Student: The target is phosphoribosylaminoimidazole-succinocarboxamide synthase from Clostridium tetani: MNVVYKGKTKDVFLLEDGNYLLKFKDDVTGENGVFDPGANSVGLTMEGAGRAALRLTKLFFERLKEEKIPTHYIDSNVEEGTMKVKPAKIFGNGLEVICRYRAVGSFMRRYGMYAKEGQVLDAFVEVTLKDDERQDPPITKDALDMLGILSLREYDILKDLTKKISGIVKDELSKKGIELYDIKLEFGRIDEDNHIALIDEISGGNMRAYKDGEYIEPLDLEKLIIE

The starting nanobody, numbered sequentially along its chain, is: DVQLVESGGGLVQAGGSLRLSCAASGFTFDRSFMYWGRQAPGKGREWVSFISSLSGRIAYASSVKGRFTISRDNAKNTLYLQMNNLKPEDTALYYCAKLGTGDFDDRTSWGQGTQVTVSS

A model of the two together, with the target as the first chain:
């Protein structure tokens, strides 16, 4: 088992069978939980944050597997804080796919001239680039195709998967009296046939959820859903 | 185009108080974890205080615990640091910063800073 990448919230290890192991971390402030060094510098962790993210991700990925929705998920071990996943090829330098049921966040920044905060949307799907310099700009279906990032047919598949996955998450939250406002998903190509599948995670950091009209802080969402 | 603009620094005598403000724009402030850091002359940056998006979790460096209070006003997109019983060793350039947790954008961003000088 070889370390491939040490990230902000996860470490990535290559397994002997060619799959990857993701170790979920409690760190919230930077790489490996360390702030900038200084005389009083202490790495800030939120106890249980990694396990909470993993427990919620496990719930949803196993639920998606039951629905035969393609994901990179193989299995997980909550006690070890690990998730085993298939290798995946990302689209370009990474795409974020957002499904919105209410107008919040960047939707309001972009479209606030025409929208009211919290107004209902009909499963609005939006694709953005992972491009920090350009602040994750939205990108159209035609642009994705012309730039060779995602074909027209692959876009249609990705949009359909986004609506199905987001609907399942929305319904599961609704069973606990929790309203999903929006969710961010990431996709890649997996297996020998390079079919499109959900990757990354489904946790409090990937969604905005409300109960009785009040926003649920991401670190608290796992307990409200799993009890 | 994340912008973090600190204010409220200045010259103060030991034992005095200051209140710093950080005006935030260009990101979803009420979904971001925020913190204050500082940099004394000739030293690296150190974290001072942290606050989660809804203020449910707050932490302080041991050197300021009991003297400093972090808070936020999500309606005004503003982060605060109340500094009491200031000491000469608190002299530093103070920065606010955002963490990406809860904002889909996970980049850490820093402000320009505001100078705090504590005289004996």
């Amino acid at each position: 088992m070889n370390v491939v990448y040490k990230g902000k919230t996860k470490d990535v290890f290559l397994l002997e069978d060619g799959n990857y192991l993701l170790k979920f971390k409690d760190d919230v402030t930077g790489e490996n939980g360390v702030f900038d060094p200084g005389a009083n510098s202490v790495g800030l962790t939120m106890e249980g944050a990694g396990r909470a993210a993993l427990r919620l991700t496990k719930l949803f990925f196993e639920r998606l597997k039951e629905e035969k929705i393609p994901t990179h998920y193989i299995d997980s071990n909550v006690e070890e804080g690990t998730m085993k996943v298939k290798p995946a090829k990302i689209f370009g330098n990474g795409l974020e796919v957002i499904c919105r049921y209410r107008a919040v966040g960047s939707f309001m920044r972009r479209y606030g001239m025409y929208a009211k905060e919290g107004q209902v949307l009909d499963a609005f799907v939006e694709v953005t680039l992972k491009d920090d310099e350009r602040q994750d700009p939205p990108i159209t279906k035609d642009a994705l195709d012309m730039l060779g990032i995602l074909s027209l047919r692959e876009y249609d598949i990705l949009k359909d998967l986004t609506k199905k996955i987001s609907g399942i998450v929305k319904d599961e939250l609704s069973k606990k009296g929790i309203e999903l406002y929006d969710i961010k998903l990431e996709f890649g190509r997996i297996d020998e046939d390079n079919h499109i599948a959900l990757i990354d995670e489904i946790s409090g950091g990937n969604m905005r959820a409300y109960k009785d009209g009040e926003y649920i802080e991401p670190l608290d969402l796992e307990k409200l859903i799993i009890e | 185009d994340v912008q973090l603009v600190e204010s409220g620094g200045g010259l103060v005598q030991a034992g005095g108080s200051l209140r710093l403000s950080c005006a935030a724009s260009g990101f979803t402030f009420d979904r971001s974890f925020m913190y204050w850091g500082r940099q004394a002359p000739g030293k690296g940056r150190e974290w001072v205080s942290f606050i989660s998006s809804l203020s449910g979790r707050i932490a302080y460096a041991s050197s300021v615990k009991g003297r400093f209070t972090i808070s936020r006003d999500n309606a005004k997109n503003t982060l605060y640091l109340q500094m009491n019983n200031l000491k000469p060793e608190d002299t530093a350039l103070y920065y606010c910063a955002k963490l990406g947790t809860g904002d889909f954008d996970d980049r850490t961003s820093w402000g320009q800073g505001t100078q705090v000088t504590v005289s004996s």

Tutor: All structures and binding effects here are model predictions, not experimental findings.

Student: What would you expect from F33Y, S53T and G56D in the binder?

Tutor: Expect equally poor binding. These substitutions add a hydroxyl in CDR1, and a methyl group and an acid in CDR2, but neither version finds a reliable position on the target. The start remains the working design.

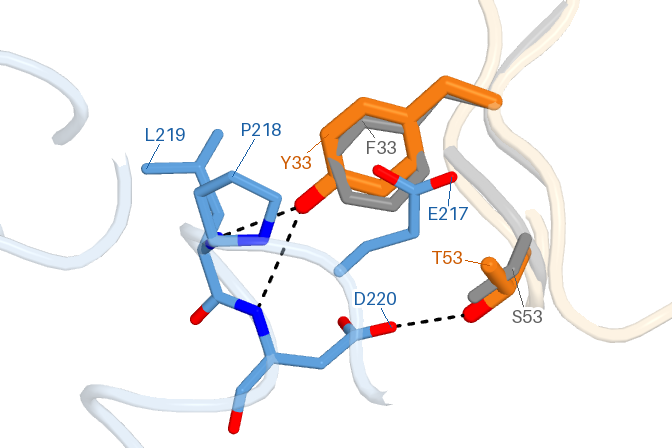
F33Y and S53T with target Glu217, Pro218, Leu219 and Asp220, the old binder laid onto the new pose (old side chains gray, new orange, target blue). In every panel, a dashed line is a polar contact in that particular model; some don't hold up in repeat predictions, and the text doesn't count them.

Student: Are R31N, L54K and R107G likely to make the binder stickier?

Tutor: No, predicted binding is just as poor. Removing arginines from CDR1 and CDR3 and adding a lysine in CDR2 yields no dependable contacts, so we keep the start.

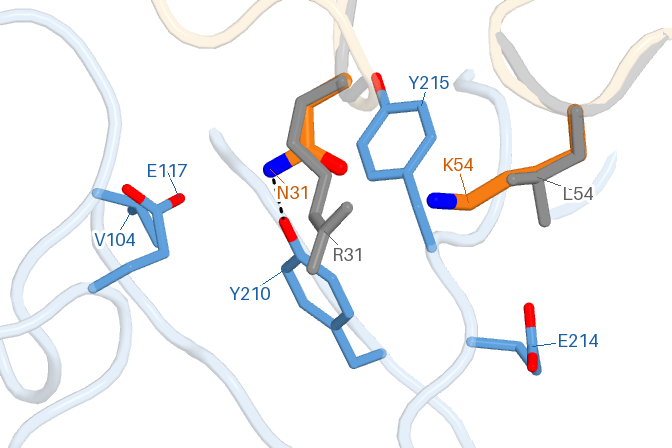
R31N and L54K, overlaid in the new pose, with target Glu117, Tyr210, Glu214 and Tyr215.

Student: A colleague asks how F33Y, S53T and T101P compare with the working design. What is your opinion?

Tutor: That variant is predicted to bind more strongly, and it takes a definite pose. Binder Tyr33 rests against target Pro218 and Leu219. Binder Thr53 meets target Tyr215 and hydrogen-bonds to target Glu217 through both backbone and side chain. Binder Pro101 only grazes target Gly205 and Pro218, but may stiffen CDR3. Unlike the first step, this one also leaves out G56D, so proline cannot take sole credit. All three substitutions carry forward.

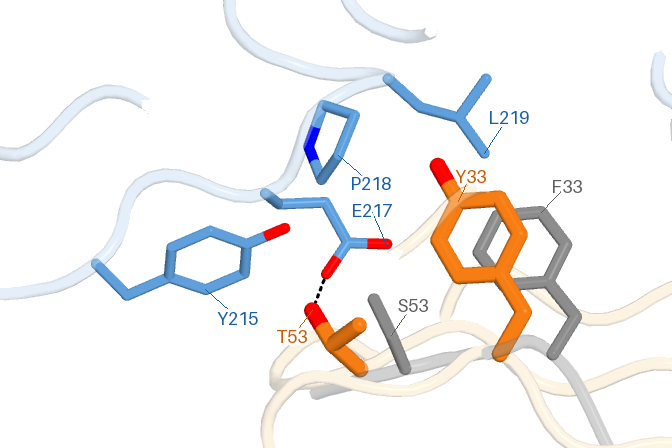
F33Y and S53T with target Tyr215, Glu217, Pro218 and Leu219.

Student: What happens to binding if we go with R31D, S55G and D103M?

Tutor: Predicted binding gets far weaker, and the pose becomes uncertain. In the working design, binder Arg31 hydrogen-bonds to target Tyr210, binder Ser55 brushes target Glu217, and binder Asp103 forms a salt bridge with target Arg208. Methionine cannot replace that charge pair, which may contribute. We keep none of them.

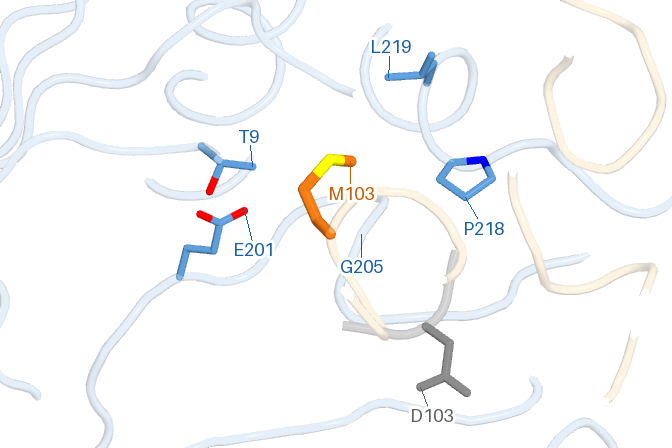
D103M, overlaid in the new pose, with target Glu201, Gly205, Pro218 and Leu219.

Student: What would you expect from L54I, R57K and A59T?

Tutor: Expect weaker binding, with no settled pose. Beforehand, binder Leu54 lies against target Tyr215, and binder Ala59 skims target Leu44 to Met46. Binder Arg57 lies along target Met46 and Leu219 and pairs with target Asp220. Lysine keeps the charge but lacks arginine's broad, flat tip, which might matter, as might the branching added at the other two CDR2 positions. The working design stands.

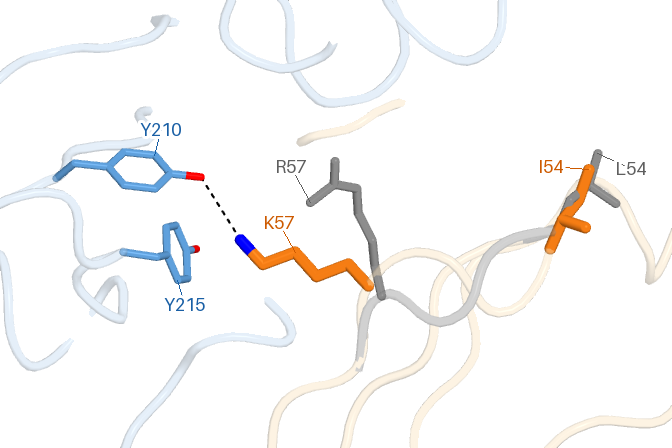
R57K and L54I, overlaid in the new pose, with target Tyr210 and Tyr215.

Student: Are L54K and R107G likely to make it stickier?

Tutor: Yes, the prediction is stickier. Binder Lys54 retains leucine's backbone hydrogen bond to target Glu217 and trades packing against target Tyr215 for a salt bridge with target Glu214, plausibly suiting this acidic loop. Binder Gly107 gives up arginine's salt bridges with target Asp132 and Asp136, while binder Arg31 gains one with target Glu117. Both substitutions stay. They brought no gain alongside R31N earlier, so context seems to matter.

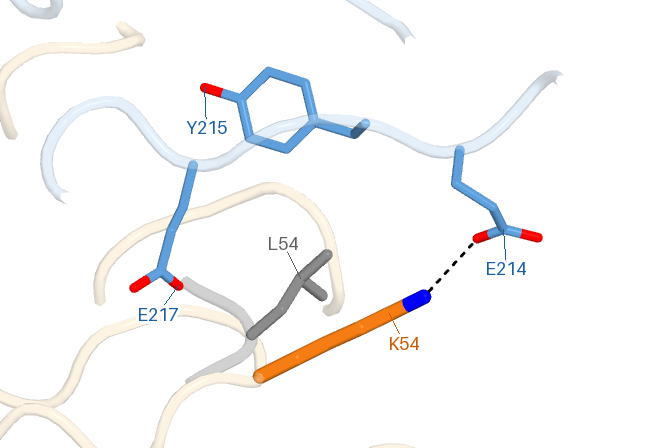
L54K with target Glu214, Tyr215 and Glu217.

Student: My colleague wonders whether Y33I, S52H and A59S weaken or strengthen binding. What do you think?

Tutor: Predicted binding is far weaker, with no trustworthy pose. Binder Tyr33 normally covers target Glu217, Pro218 and Leu219 and hydrogen-bonds to the last one's backbone, while binder Ser52 bonds to target Glu217. Isoleucine lacks the ring and hydroxyl, and histidine may crowd serine's spot. Binder Ala59 has only light contacts to lose, though no single cause is isolated. All three are dropped.

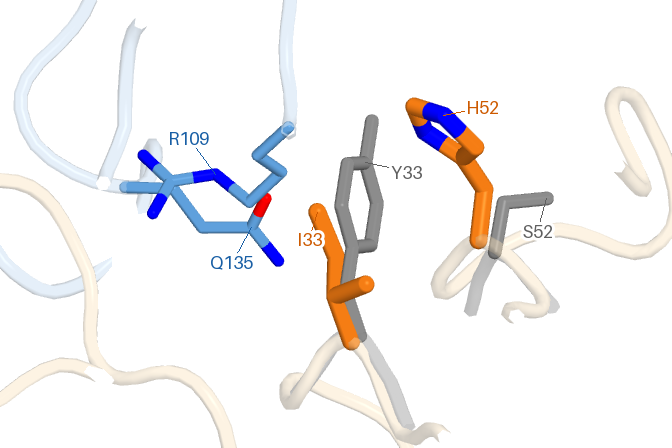
Y33I and S52H, overlaid in the new pose, with target Arg109 and Gln135.

Student: What happens with T28Y, R31Y and R57L?

Tutor: Modelled binding gets much weaker, and the placement is unreliable. Binder Thr28, which only grazes target Glu117, becomes bulky. Losing binder Arg31 and Arg57 removes the charges that pair with target Glu117, Glu217 and Asp220, a plausible cost. The working design is unchanged.

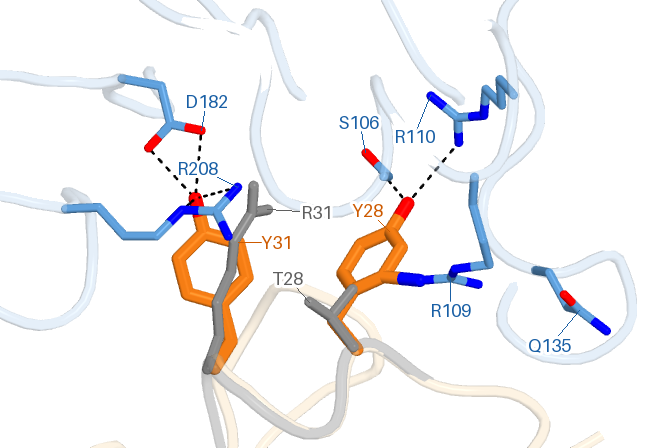
R31Y and T28Y, overlaid in the new pose, with target Ser106, Arg109, Arg110 and Arg208.

Student: What would you expect from R31D, G102T and D103M?

Tutor: Expect roughly unchanged binding. Binder Asp31 loses the salt bridge to target Glu117 but still hydrogen-bonds to target Tyr210, so arginine seems dispensable there. Binder Thr102 swaps glycine's backbone bond to target Arg208 for glancing contacts. Binder Met103 lies against target Glu201 and Gly205, bonding backbone to backbone with the latter, while binder Tyr33 leaves target Pro218 and Leu219. Gains and losses may cancel, and nothing carries forward.

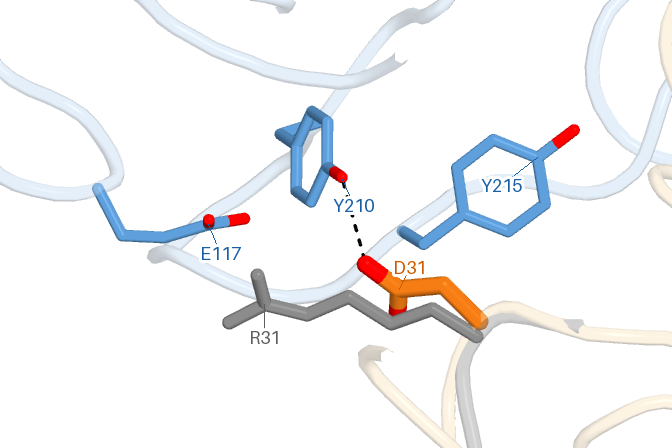
R31D with target Glu117, Tyr210 and Tyr215.

Student: Are R31D, L99Q and G102V likely to make it stickier?

Tutor: Yes, it is predicted to be stickier, in a shifted pose. Binder Asp31 again keeps target Tyr210 and loses target Glu117. Where binder Leu99 hardly reaches the target, glutamine hydrogen-bonds to target Ser41 and the backbone of target Ala39, suggesting that an amide suits this loop. Binder Val102 nestles against target Gly205 and Arg208, and binder Asp105 gains packing with target Gly105 and Arg208. The three are kept and share the credit.

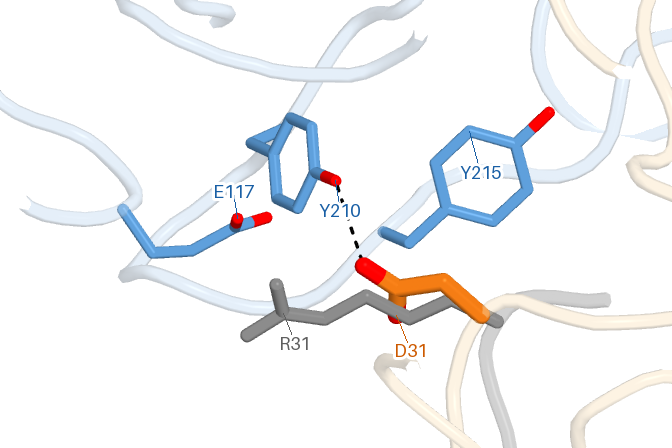
R31D beside target Glu117, Tyr210 and Tyr215.

Student: My colleague asks whether T28I binds more poorly or more strongly. Your view?

Tutor: Slightly more strongly, by prediction. Threonine only brushes target Glu117, whereas the larger isoleucine rests against it, perhaps along the carbon part of its side chain. It joins the working design.

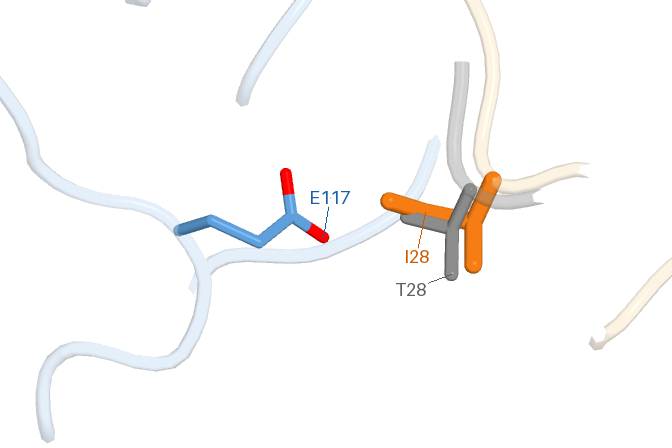
T28I with target Glu117.

Student: What happens if we go with T108I?

Tutor: Computed binding gets weaker. Neither side chain at this CDR3 position touches the target consistently, so local contacts do not explain it. The pose shifts, with binder Thr53 losing its packing against target Tyr215 and binder Trp47 gaining hydrogen bonds to the backbone of target Gly33 and Val34. We set this variant aside.

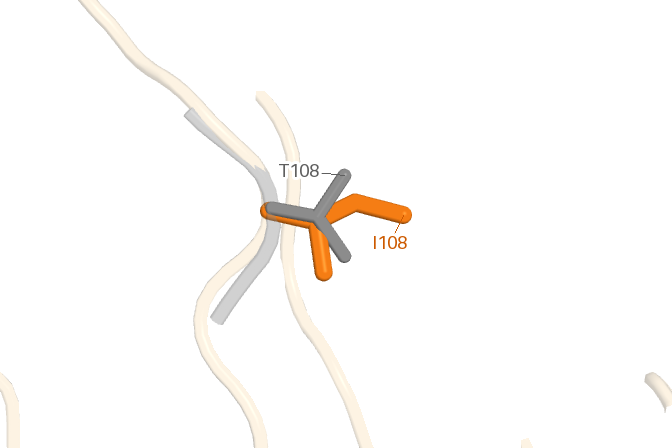
T108I, with no target residue near enough to draw.

Student: What would you expect from G56D, G100S and T108I?

Tutor: Expect stronger binding. None of the old residues holds a steady contact. Now binder Ser100 grazes target Arg208, binder Ile108 grazes target Ala39, and binder Asp56 sits near target Glu217 and Asp220, where like charges should repel. These contacts explain little; a new salt bridge from binder Asp103 to target Lys184 suggests an indirect effect. All three carry forward, although T108I alone is unfavorable.

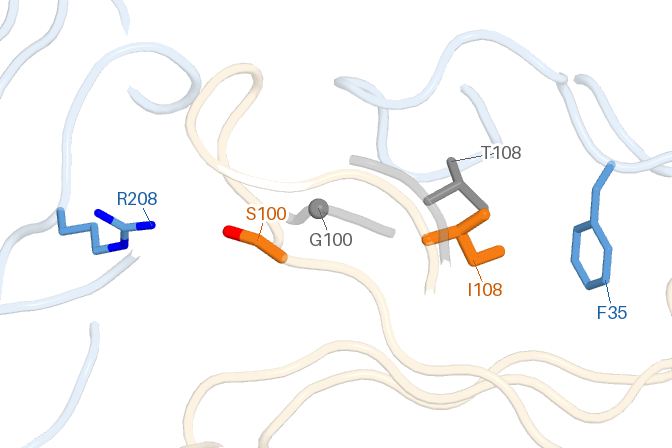
T108I and G100S with target Phe35 and Arg208.

Student: Are I28T and D56R likely to make it stickier?

Tutor: No, predicted binding is about the same. Binder Arg56 replaces like-charge proximity with a salt bridge to target Asp220, but binder Thr28 loosens the packing against target Glu117, and binder Tyr33 loses a hydrogen bond to target Glu217. These may offset each other, and neither substitution is kept.

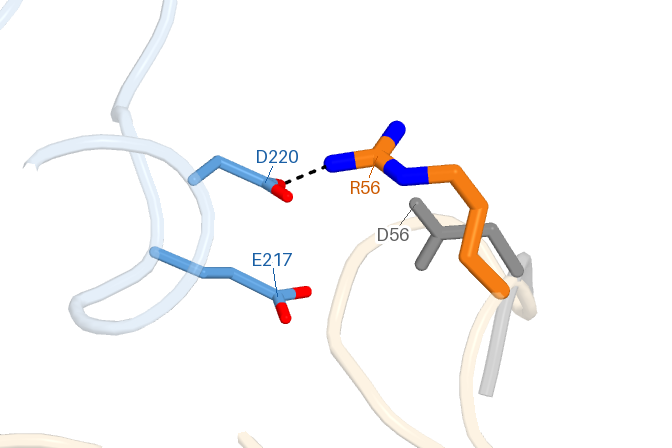
D56R with target Glu217 and Asp220.

Student: Which design comes out best overall?

Tutor: The working design after G56D, G100S and T108I, predicted to bind far better than the start: DVQLVESGGGLVQAGGSLRLSCAASGFIFDDSYMYWGRQAPGKGREWVSFISTKSDRIAYASSVKGRFTISRDNAKNTLYLQMNNLKPEDTALYYCAKQSPVDFDDGISWGQGTQVTVSS

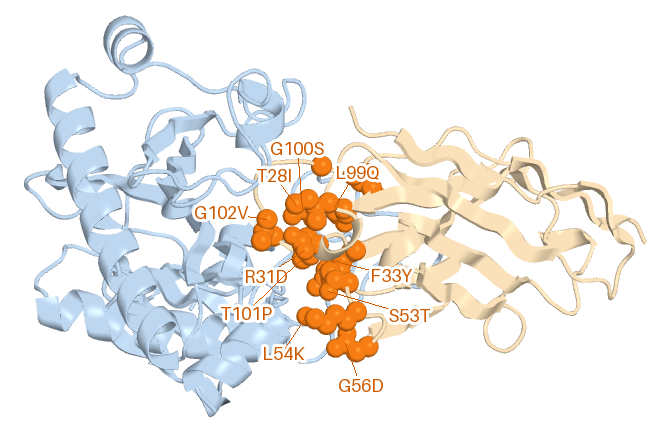
The whole final complex, target pale blue and binder pale orange, with side chains that differ from the start as orange spheres.

Student: What does this target want from a binder?

Tutor: The predictions favor side chains that both pack and hydrogen-bond: binder Tyr33 and Thr53 at target Glu217, binder Asp31 at target Tyr210, and binder Gln99 at target Ser41 and Val42. They also favor a long positive side chain, binder Arg57, pairing with target Glu217 and Asp220.

In CDR3, they favor acids facing basic residues: binder Asp103 with target Lys184, binder Asp105 with target Arg100 and Arg208, and binder Asp106 with target Arg109. Nonpolar binder Ile28, Pro101, Val102 and Phe104 supply packing, while aromatic binder Tyr35, Trp47 and Trp110 gather around target Phe35.

The predictions argue against T108I alone and against the combinations that replace binder Tyr33, Ser52 or Arg57, though those losses are not traced to single residues.